# A helical minibinder against NinB

The target is NinB protein, or possibly one domain of it. Its site combines two helical patches with neighboring loops, including the tail of the chain shown.

Target sequence: MSERIFRINEQAGLRAAFLAAWNLAGGMIGKAKHGLEIVVRPMKEKRSVAQNRRYHALIRELSAIAWLDGRQYSKEAWHEWAKQEFIGWEDLPNGQRRGISTTTLSIEDFGNYMTQIEQWAASNGWPLMMEHAA

Starting binder, 94 residues: MSRRRVYRWLRDVYRVFKKHVEAKDKRKELRKLVRKLKRKARRSGGIDRKFYRGLIKNLKFFAKHPKPARKALRIVRKYVREFPKRDRERRRRR

Predicted complex (target, then binder):
């Protein structure tokens, strides 16, 4: 069974959202193998399709034009490098690192992240044509 | 970063790489290009200065590696041609 999400933007929508959840849970309780879980959490901002497309184009452009220390790198390498450089990283077993996912960023922070990549590339003599949506 | 600044940088990269690749006396042309770019860097501040310093570094690398230089020129030429078209498309979407 997939997760169901009921969004509440204002006080006026509170009752309707909980009534819908209550009716859904009533129909699910006998069918869910391990029971049900209700989670109330602050609503997360959603990145637009345009922002995601802009980011992928930005990384592709890096892989096509930028040279660093005498070589070019793949999209995957630039993506991983950029995350570790401008977002952060977490430790993995054996001392390895993994960049923190871009999906953890707010819309504003994701925009700032893309701007940092563009500025870094320009500072190294590689102006990127693909500007992010403002 | 303004789109006008990015376009100016792209054209500068294109012109510099083109002159380098097409030069008959590559050593002499390299010295002239580096001197000119150093002047541009000195007249510039902030990210513009960093850009020109980076371009000098990249140009010196390509002076030692002709095949990568030709590839880079082809890519930058394409970007310079496409920039006005993509800019018009972006304005239509807004």
């Amino acid at each position: 069974m997939s997760e169901r999400i009921f969004r509440i933007n204002e006080q006026a929508g509170l009752r309707a959202a909980f009534l819908a959840a209550w009716n859904l849970a009533g129909g699910m309780i006998g069918k869910a193998k391990h029971g049900l879980e209700i989670v109330v959490r602050p609503m997360k901002e959603k990145r637009s399709v345009a922002q995601n497309r802009r980011y992928h184009a930005l990384i592709r452009e890096l892989s096509a034009i930028a040279w660093l220390d005498g070589r070019q790198y793949s999209k995957e390498a630039w993506h991983e490098w950029a995350k570790q450089e401008f977002i952060g990283w977490e430790d993995l077993p054996n001392g390895q690192r993994r960049g923190i996912s871009t999906t953890t960023l707010s819309i504003e922070d994701f925009g700032n992240y893309m701007t940092q990549i563009e500025q870094w590339a320009a500072s190294n003599g590689w102006p990127l044509m693909m500007e992010h949506a403002a | 970063m303004s789109r006008r600044r990015v376009y100016r940088w792209l054209r500068d990269v294109y012109r510099v790489f083109k002159k380098h690749v097409e030069a008959k006396d590559k050593r002499k042309e390299l010295r002239k290009l580096v001197r000119k770019l150093k002047r541009k860097a000195r007249r510039s501040g902030g990210i513009d200065r960093k850009f020109y310093r980076g371009l000098i570094k990249n140009l010196k690398f390509f002076a030692k590696h002709p095949k990568p230089a030709r590839k880079a020129l082809r890519i930058v030429r394409k970007y310079v041609r496409e920039f006005p078209k993509r800019d018009r498309e972006r304005r239509r979407r807004r």

Binder helix 1 lies against target A122, W126, P127 and M129. Helix 3 follows the target from Q119 to P127 and reaches W67 and G70, while helix 4 covers target E61, I65, W67, Q72 and M129.

All structures and outcomes are computed rather than measured, with a model's interface score judging the effect on binding. Each mutant is built on the running best, initially the starting design.

## The binder's ends and helix 1

The first mutant swaps R to Q at position 94 and is level with the start by the score. This terminal arginine has no steady partner, and glutamine only grazes target A133. Binder R90 also settles against A133, but the swap is not kept.

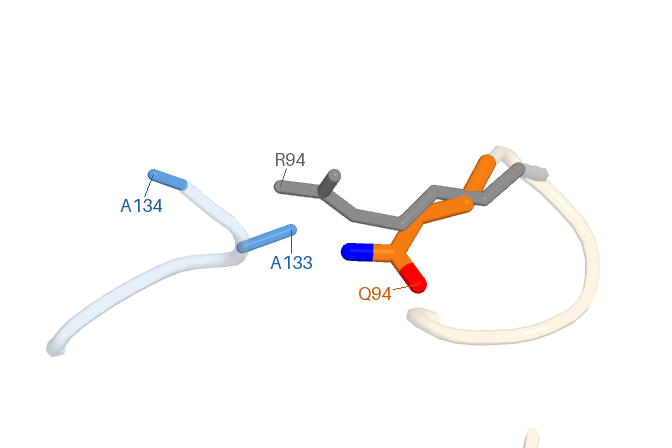
R to Q at position 94, with the old side chain gray, the new one orange and target A133 and A134 blue. Here and below, any dashes link polar atoms that lie close in one sampled model; the text follows the consensus of the predictions, so the two can differ.

Swapping S to N at position 2 leaves the score essentially unchanged. Neither small polar residue in this opening loop holds a contact with the target, and serine stays.

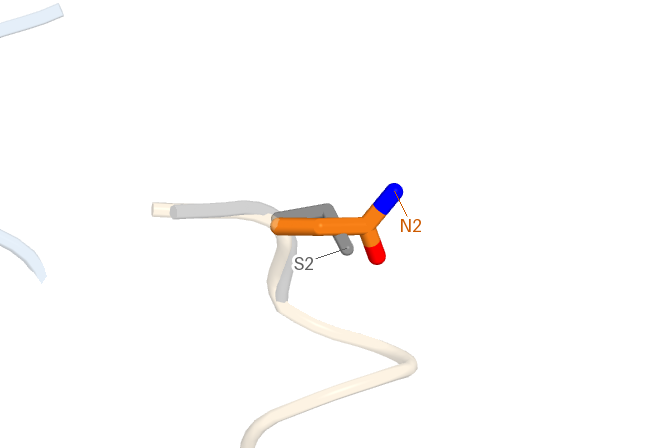
S to N at position 2, with no target residue near enough to draw.

With R to F at position 90, the mutant is comparable to the start. The helix 4 arginine brushes target E131 and H132, whereas phenylalanine finds no lasting contact. An aromatic ring alone seems insufficient here.

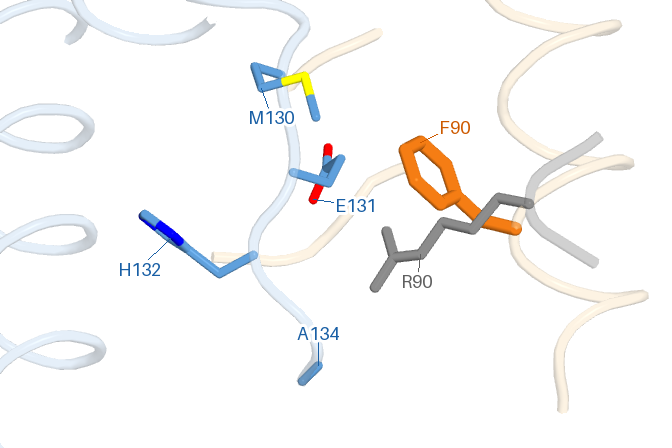
R to F at position 90, beside target M130, E131, H132 and A134.

The swap of W to I at position 9 is far inferior by the score. Tryptophan in helix 1 rests on target A122 and P127, and with isoleucine the binder cannot be placed reliably. The broad indole probably spans a nonpolar surface that a shorter, branched chain cannot cover. The start remains the running best.

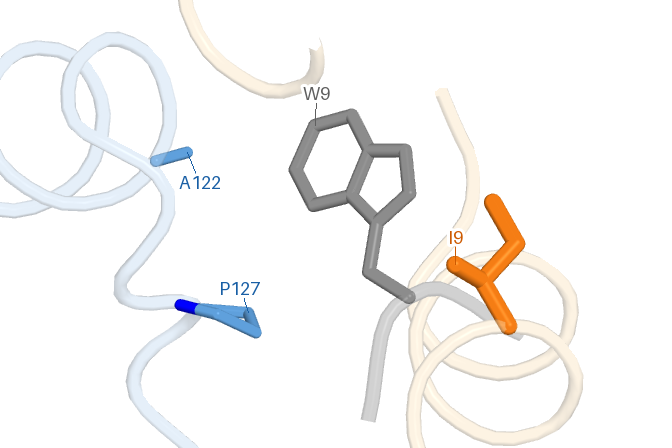
W to I at position 9, laid onto the earlier pose beside target A122 and P127.

## Helix 4 and the target's tail

A mutant combining Y to R at position 79, R to W at position 90 and R to Q at position 94 is far superior by the score. Binder Y79 lies against target E61, I65 and M129; arginine gives up I65, keeps the others and forms a salt bridge with E61. Binder W90 replaces a glancing contact with packing along target M129, M130 and E131. Binder Q94 hydrogen-bonds to the backbone of target H132 and rests on A134.

Elsewhere, binder R3 meets target H132, and binder R93 pairs with target E131, though it also nears the like charge of target R53. Charge pairing and wider coverage of the tail plausibly explain the gain. Q94 is neutral alone and the other swaps are not isolated, so credit belongs to the combination. All three carry forward as the running best.

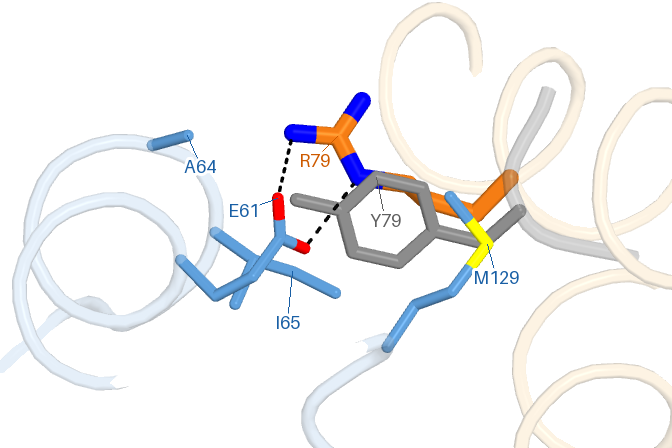
Y to R at position 79, with target E61, A64, I65 and M129.

## The core around target W126 and P127

Together, R to N at position 3, F to T at position 51 and N to W at position 58 are far inferior by the score. In the running best, binder R3 touches target H132, binder F51 covers target G125 and P127, and binder N58 hydrogen-bonds to the target's N124 backbone while leaning on W126. No dependable pose emerges. Threonine may leave a gap where the ring sits, and tryptophan may crowd a compact polar contact.

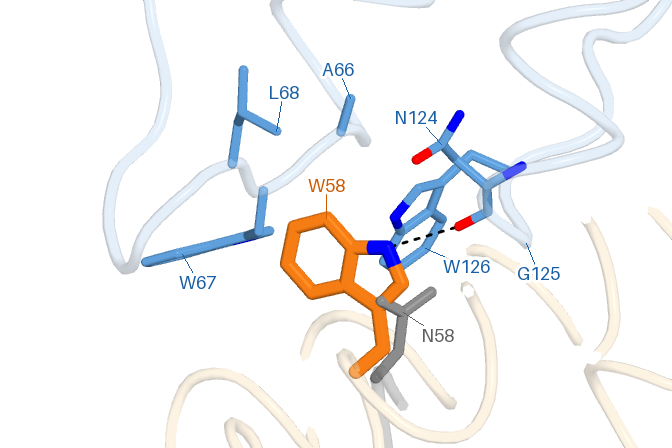
N to W at position 58, near target W67, N124, G125 and W126.

The next mutant carries L to H at position 10, F to W at position 62 and E to N at position 82, and proves far inferior. Histidine retains leucine's contact with target P127, bonds to its backbone and reaches M130. At position 62, the larger ring keeps target W67 but loses W126, while position 82 loses its faint touch on target M129. Binder R86 gains a salt bridge to target E131, but binder M1, R3 and F17 part from target A122, H132 and W126, respectively. The new polar contacts apparently do not repay the lost packing.

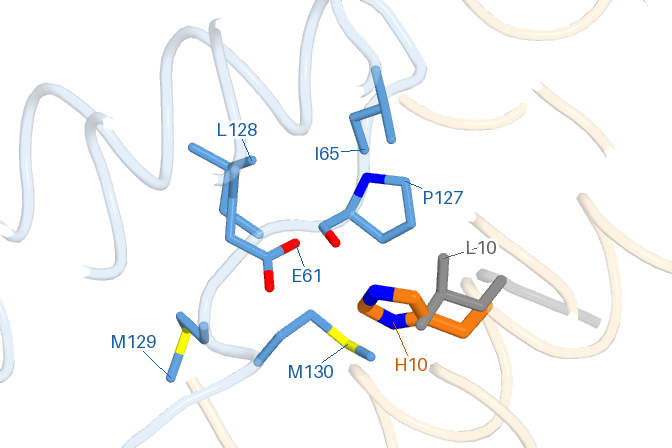
L to H at position 10, with target P127, L128, M129 and M130.

Swapping R to K at position 3, N to R at position 58 and K to T at position 71 gives a far inferior score. The original residues supply packing on target H132 and W126 and hydrogen bonds to target N124 and Q72. The mutant's placement is uncertain, so the cause is unclear, though arginine may be too long for asparagine's backbone bond and threonine too short to reach Q72.

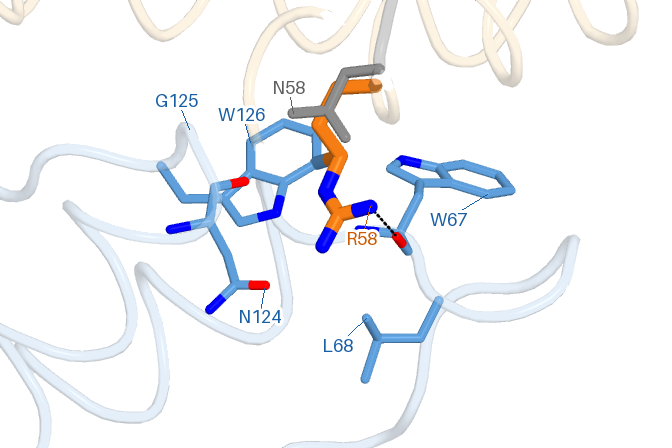
N to R at position 58, beside target W67, N124 and W126.

With W to K at position 9, G to A at position 54 and R to H at position 79, the design is far inferior by the score. It has no credible pose. The swaps remove the indole over target A122 and P127, add a methyl where glycine skims target S123 to G125, and replace the partner of target E61 with a shorter, mostly neutral residue. Losing W9 could suffice, given the earlier single swap.

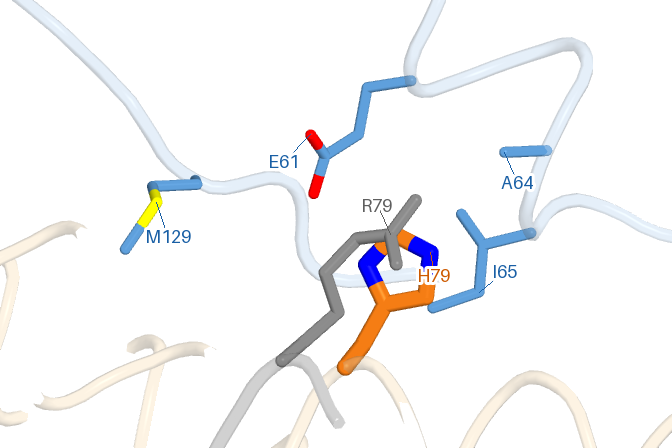
R to H at position 79, with target E61, A64, I65 and M129.

A mutant with R to S at position 3, G to Y at position 54 and E to F at position 82 is far inferior too. Beforehand, binder R3 rests on target H132, while binder G54 and E82 only skim target S123 to G125 and M129, respectively. Tyrosine may not fit where helix 3 passes the target, but there is no reliable pose to confirm this.

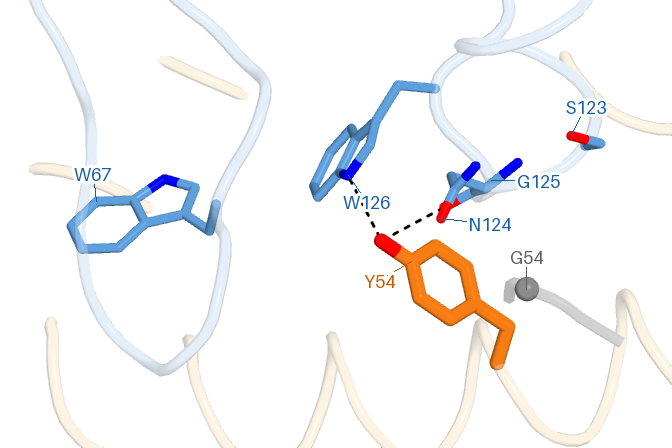
G to Y at position 54, near target W67 and S123 to W126.

Combining N to Y at position 58, V to T at position 76 and W to K at position 90 is far inferior by the score. Tyrosine stays against target W126, but the backbone hydrogen bond moves from target N124 to I65. Threonine loses valine's contact with I65, and lysine meets target H132 instead of M129 to E131. Binder L10 and R79 gain contacts, while binder M1, F17 and I47 lose target A122, W126 and Q119, respectively. Thinner packing across the site is a likely cause.

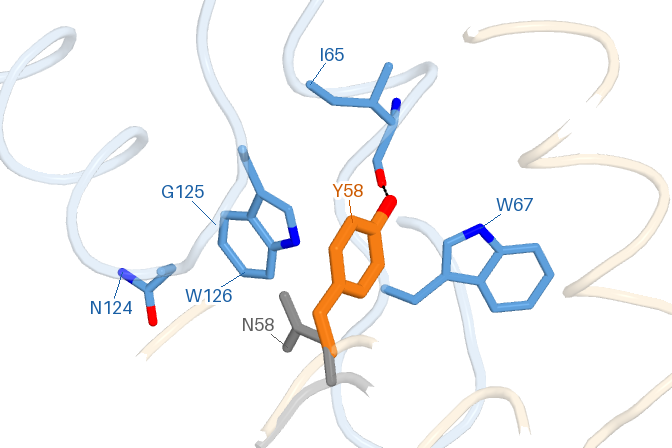
N to Y at position 58, with target I65, W67, N124 and W126.

## The helical patches and the rim

The swaps L to I at position 10, K to E at position 50 and R to M at position 79 make an inferior mutant by the score. Isoleucine keeps target P127 and adds M129, and position 50 still touches target S123 despite its reversed charge. Methionine retains target M129 but cannot pair with E61. That missing salt bridge may matter, although binder R3 also loses target H132 and binder W90 loses target M129.

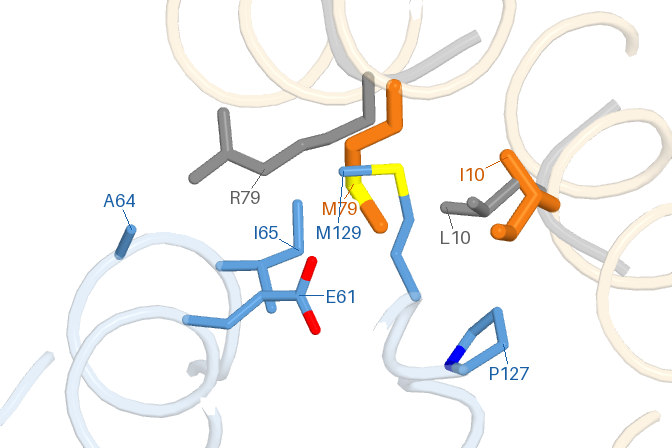
R to M at position 79 and L to I at position 10, with target E61, I65, P127 and M129.

For F to W at position 17, F to N at position 61 and R to Y at position 93, the score is far inferior. Position 17 leaves target W126 and merely brushes I65. Position 61 trades packing on target G70 for hydrogen bonds to the W67 and D69 backbone. Tyrosine grazes target A133 and A134 in place of the E131 salt bridge. The whole binder shifts and its F62 also leaves target W126, suggesting a disrupted aromatic cluster.

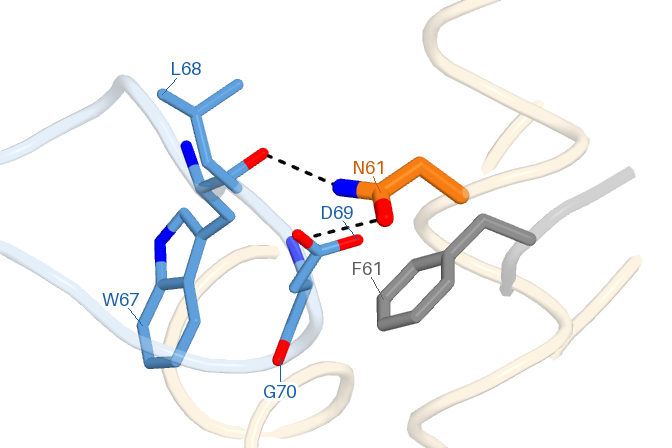
F to N at position 61, beside target W67, L68, D69 and G70.

A mutant bearing R to Y at position 3, I to V at position 47 and E to A at position 82 is far inferior by the score. Tyrosine keeps target H132 and adds a bond to its backbone, and position 82 still skims target M129. The shorter valine, however, loses target Q119 and A122. Binder M1 also leaves target E118, and binder W90 leaves target M129 and M130. Lost packing again seems to outweigh a new hydrogen bond.

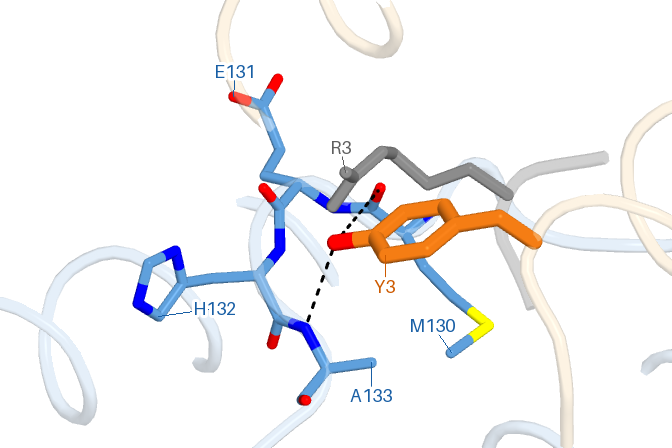
R to Y at position 3, with target M130 to A133.

Swapping K to R at position 60 is about even with the running best. Neither basic side chain engages the target from this spot on helix 3. A backbone hydrogen bond appears between binder M1 and target H132 without evident benefit, and lysine stays.

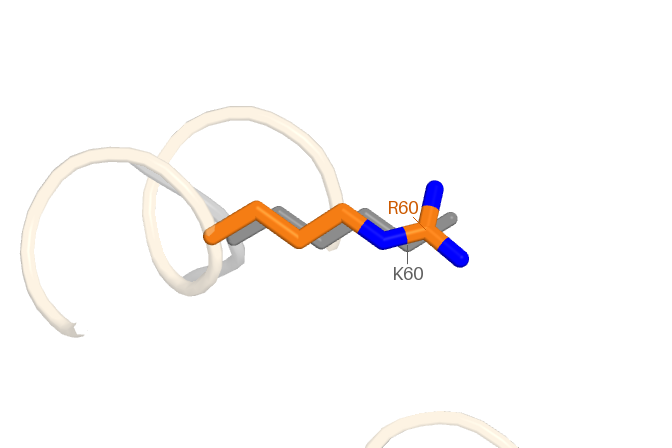
K to R at position 60, with no target residue close enough to show.

The mutant with I to P at position 75 is superior by the score. Both residues sit against target A64 and I65, so the local contacts do not explain the gain. Farther away, binder M1 forms a backbone-to-backbone hydrogen bond with target A134, and binder R3 moves from target H132 to E131, bonding to its backbone. Binder K71 loses its bond to target Q72, and binder V76 leaves target I65. Proline often bends a helix and may adjust how helix 4 sits. This swap joins the running best.

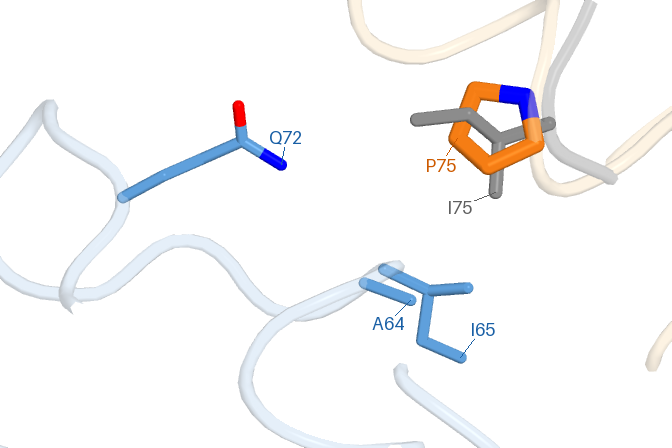
I to P at position 75, beside target A64, I65 and Q72.

## Around target W67, W126 and M129

With L to F at position 10, N to F at position 58 and F to L at position 62, the mutant is far inferior to the new running best. The replaced leucine covers target P127 and M129, the asparagine bonds to target N124, and the phenylalanine spans target W67 and W126. No trustworthy pose results. Side-chain shape and the polar contact may count for more than hydrophobicity alone.

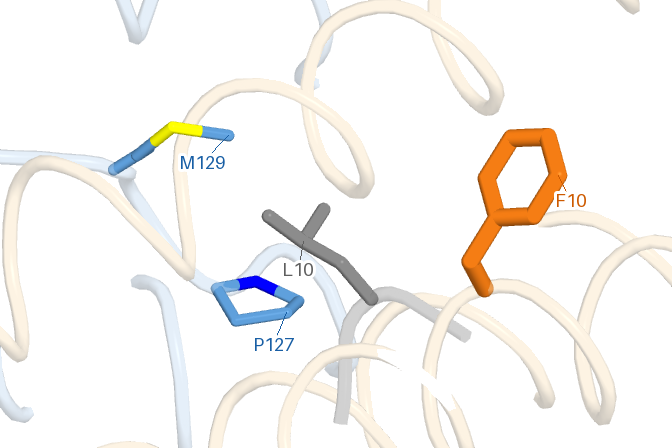
L to F at position 10, laid onto the earlier pose beside target P127 and M129.

Swapping N to E at position 58, F to Y at position 62 and F to W at position 83 yields a far inferior score. The binder again has no well-defined placement. Glutamate cannot donate a hydrogen bond as asparagine may to the target's N124 backbone, and the enlarged rings may fit poorly where the phenylalanines meet target W67, W126 and M129.

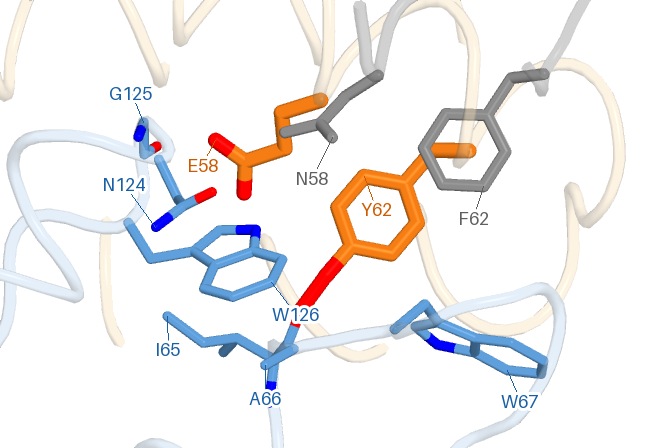
N to E at position 58 and F to Y at position 62, with target W67, N124 and W126.

The combination of R to I at position 79, F to R at position 83 and R to L at position 86 is far inferior by the score. Isoleucine keeps target M129 but loses I65 and the E61 salt bridge. Position 83 gives up its packing on M129, and position 86 its light touch. Binder V6 and Y7 reach target M129 instead, while binder M1 and R3 lose their hydrogen bonds to the tail. Exchanging the charged and nonpolar roles of positions 79 and 83 probably mismatches both.

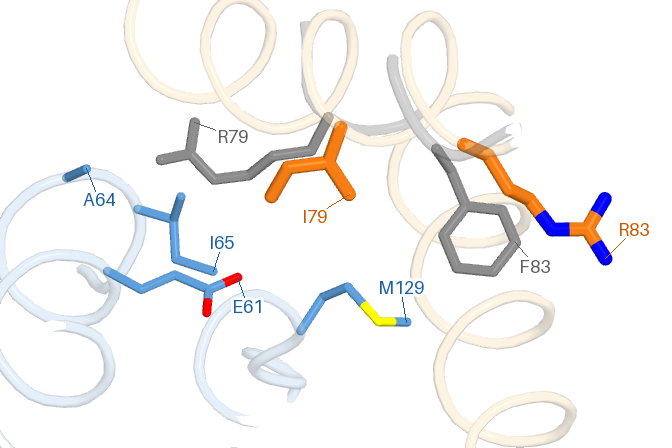
R to I at position 79 and F to R at position 83, with target E61, I65 and M129.

## The whole interface

The overall best carries I to P at position 75, Y to R at position 79, R to W at position 90 and R to Q at position 94. It is far superior to the start by the score, and its interface is predicted with confidence.

Final sequence: MSRRRVYRWLRDVYRVFKKHVEAKDKRKELRKLVRKLKRKARRSGGIDRKFYRGLIKNLKFFAKHPKPARKALRPVRKRVREFPKRDREWRRRQ

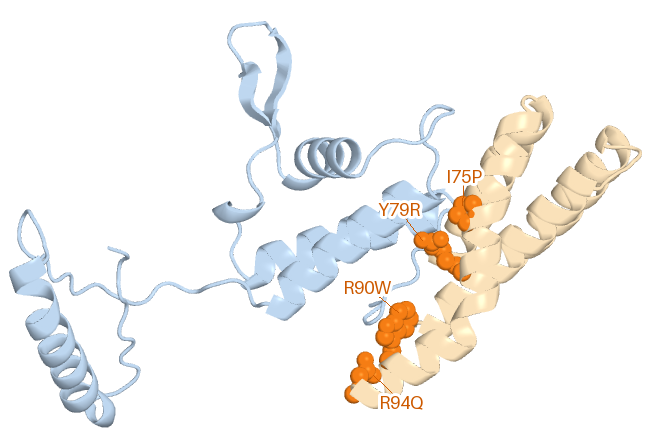
The final complex, with the target pale blue, the binder pale orange and side chains that differ from the start as orange spheres.

The predictions favor a closely fitted nonpolar core. Binder W9, spanning target A122 and P127, has the clearest support from a single swap. Binder L10 and F51 also cover target P127, binder I47 meets target Q119 and A122, and binder F17 and F62 set aromatic rings against target W126. Beside them, the favored binder residues are a tiny G54 and a compact, hydrogen-bonding N58, although their replacements are only tested alongside other swaps.

On helix 4, the predictions favor proline at position 75 against target A64 and I65, arginines at positions 79 and 93 facing target E61 and E131, and binder F83 and W90 around target M129. Of these, only the proline's benefit is isolated.

The predictions argue against shrinking the core side chains, crowding positions 54 and 58, removing the salt bridges or trading packing for extra hydrogen bonds. Conservative swaps at binder positions away from the target, such as 2 and 60, bring no predicted gain in binding.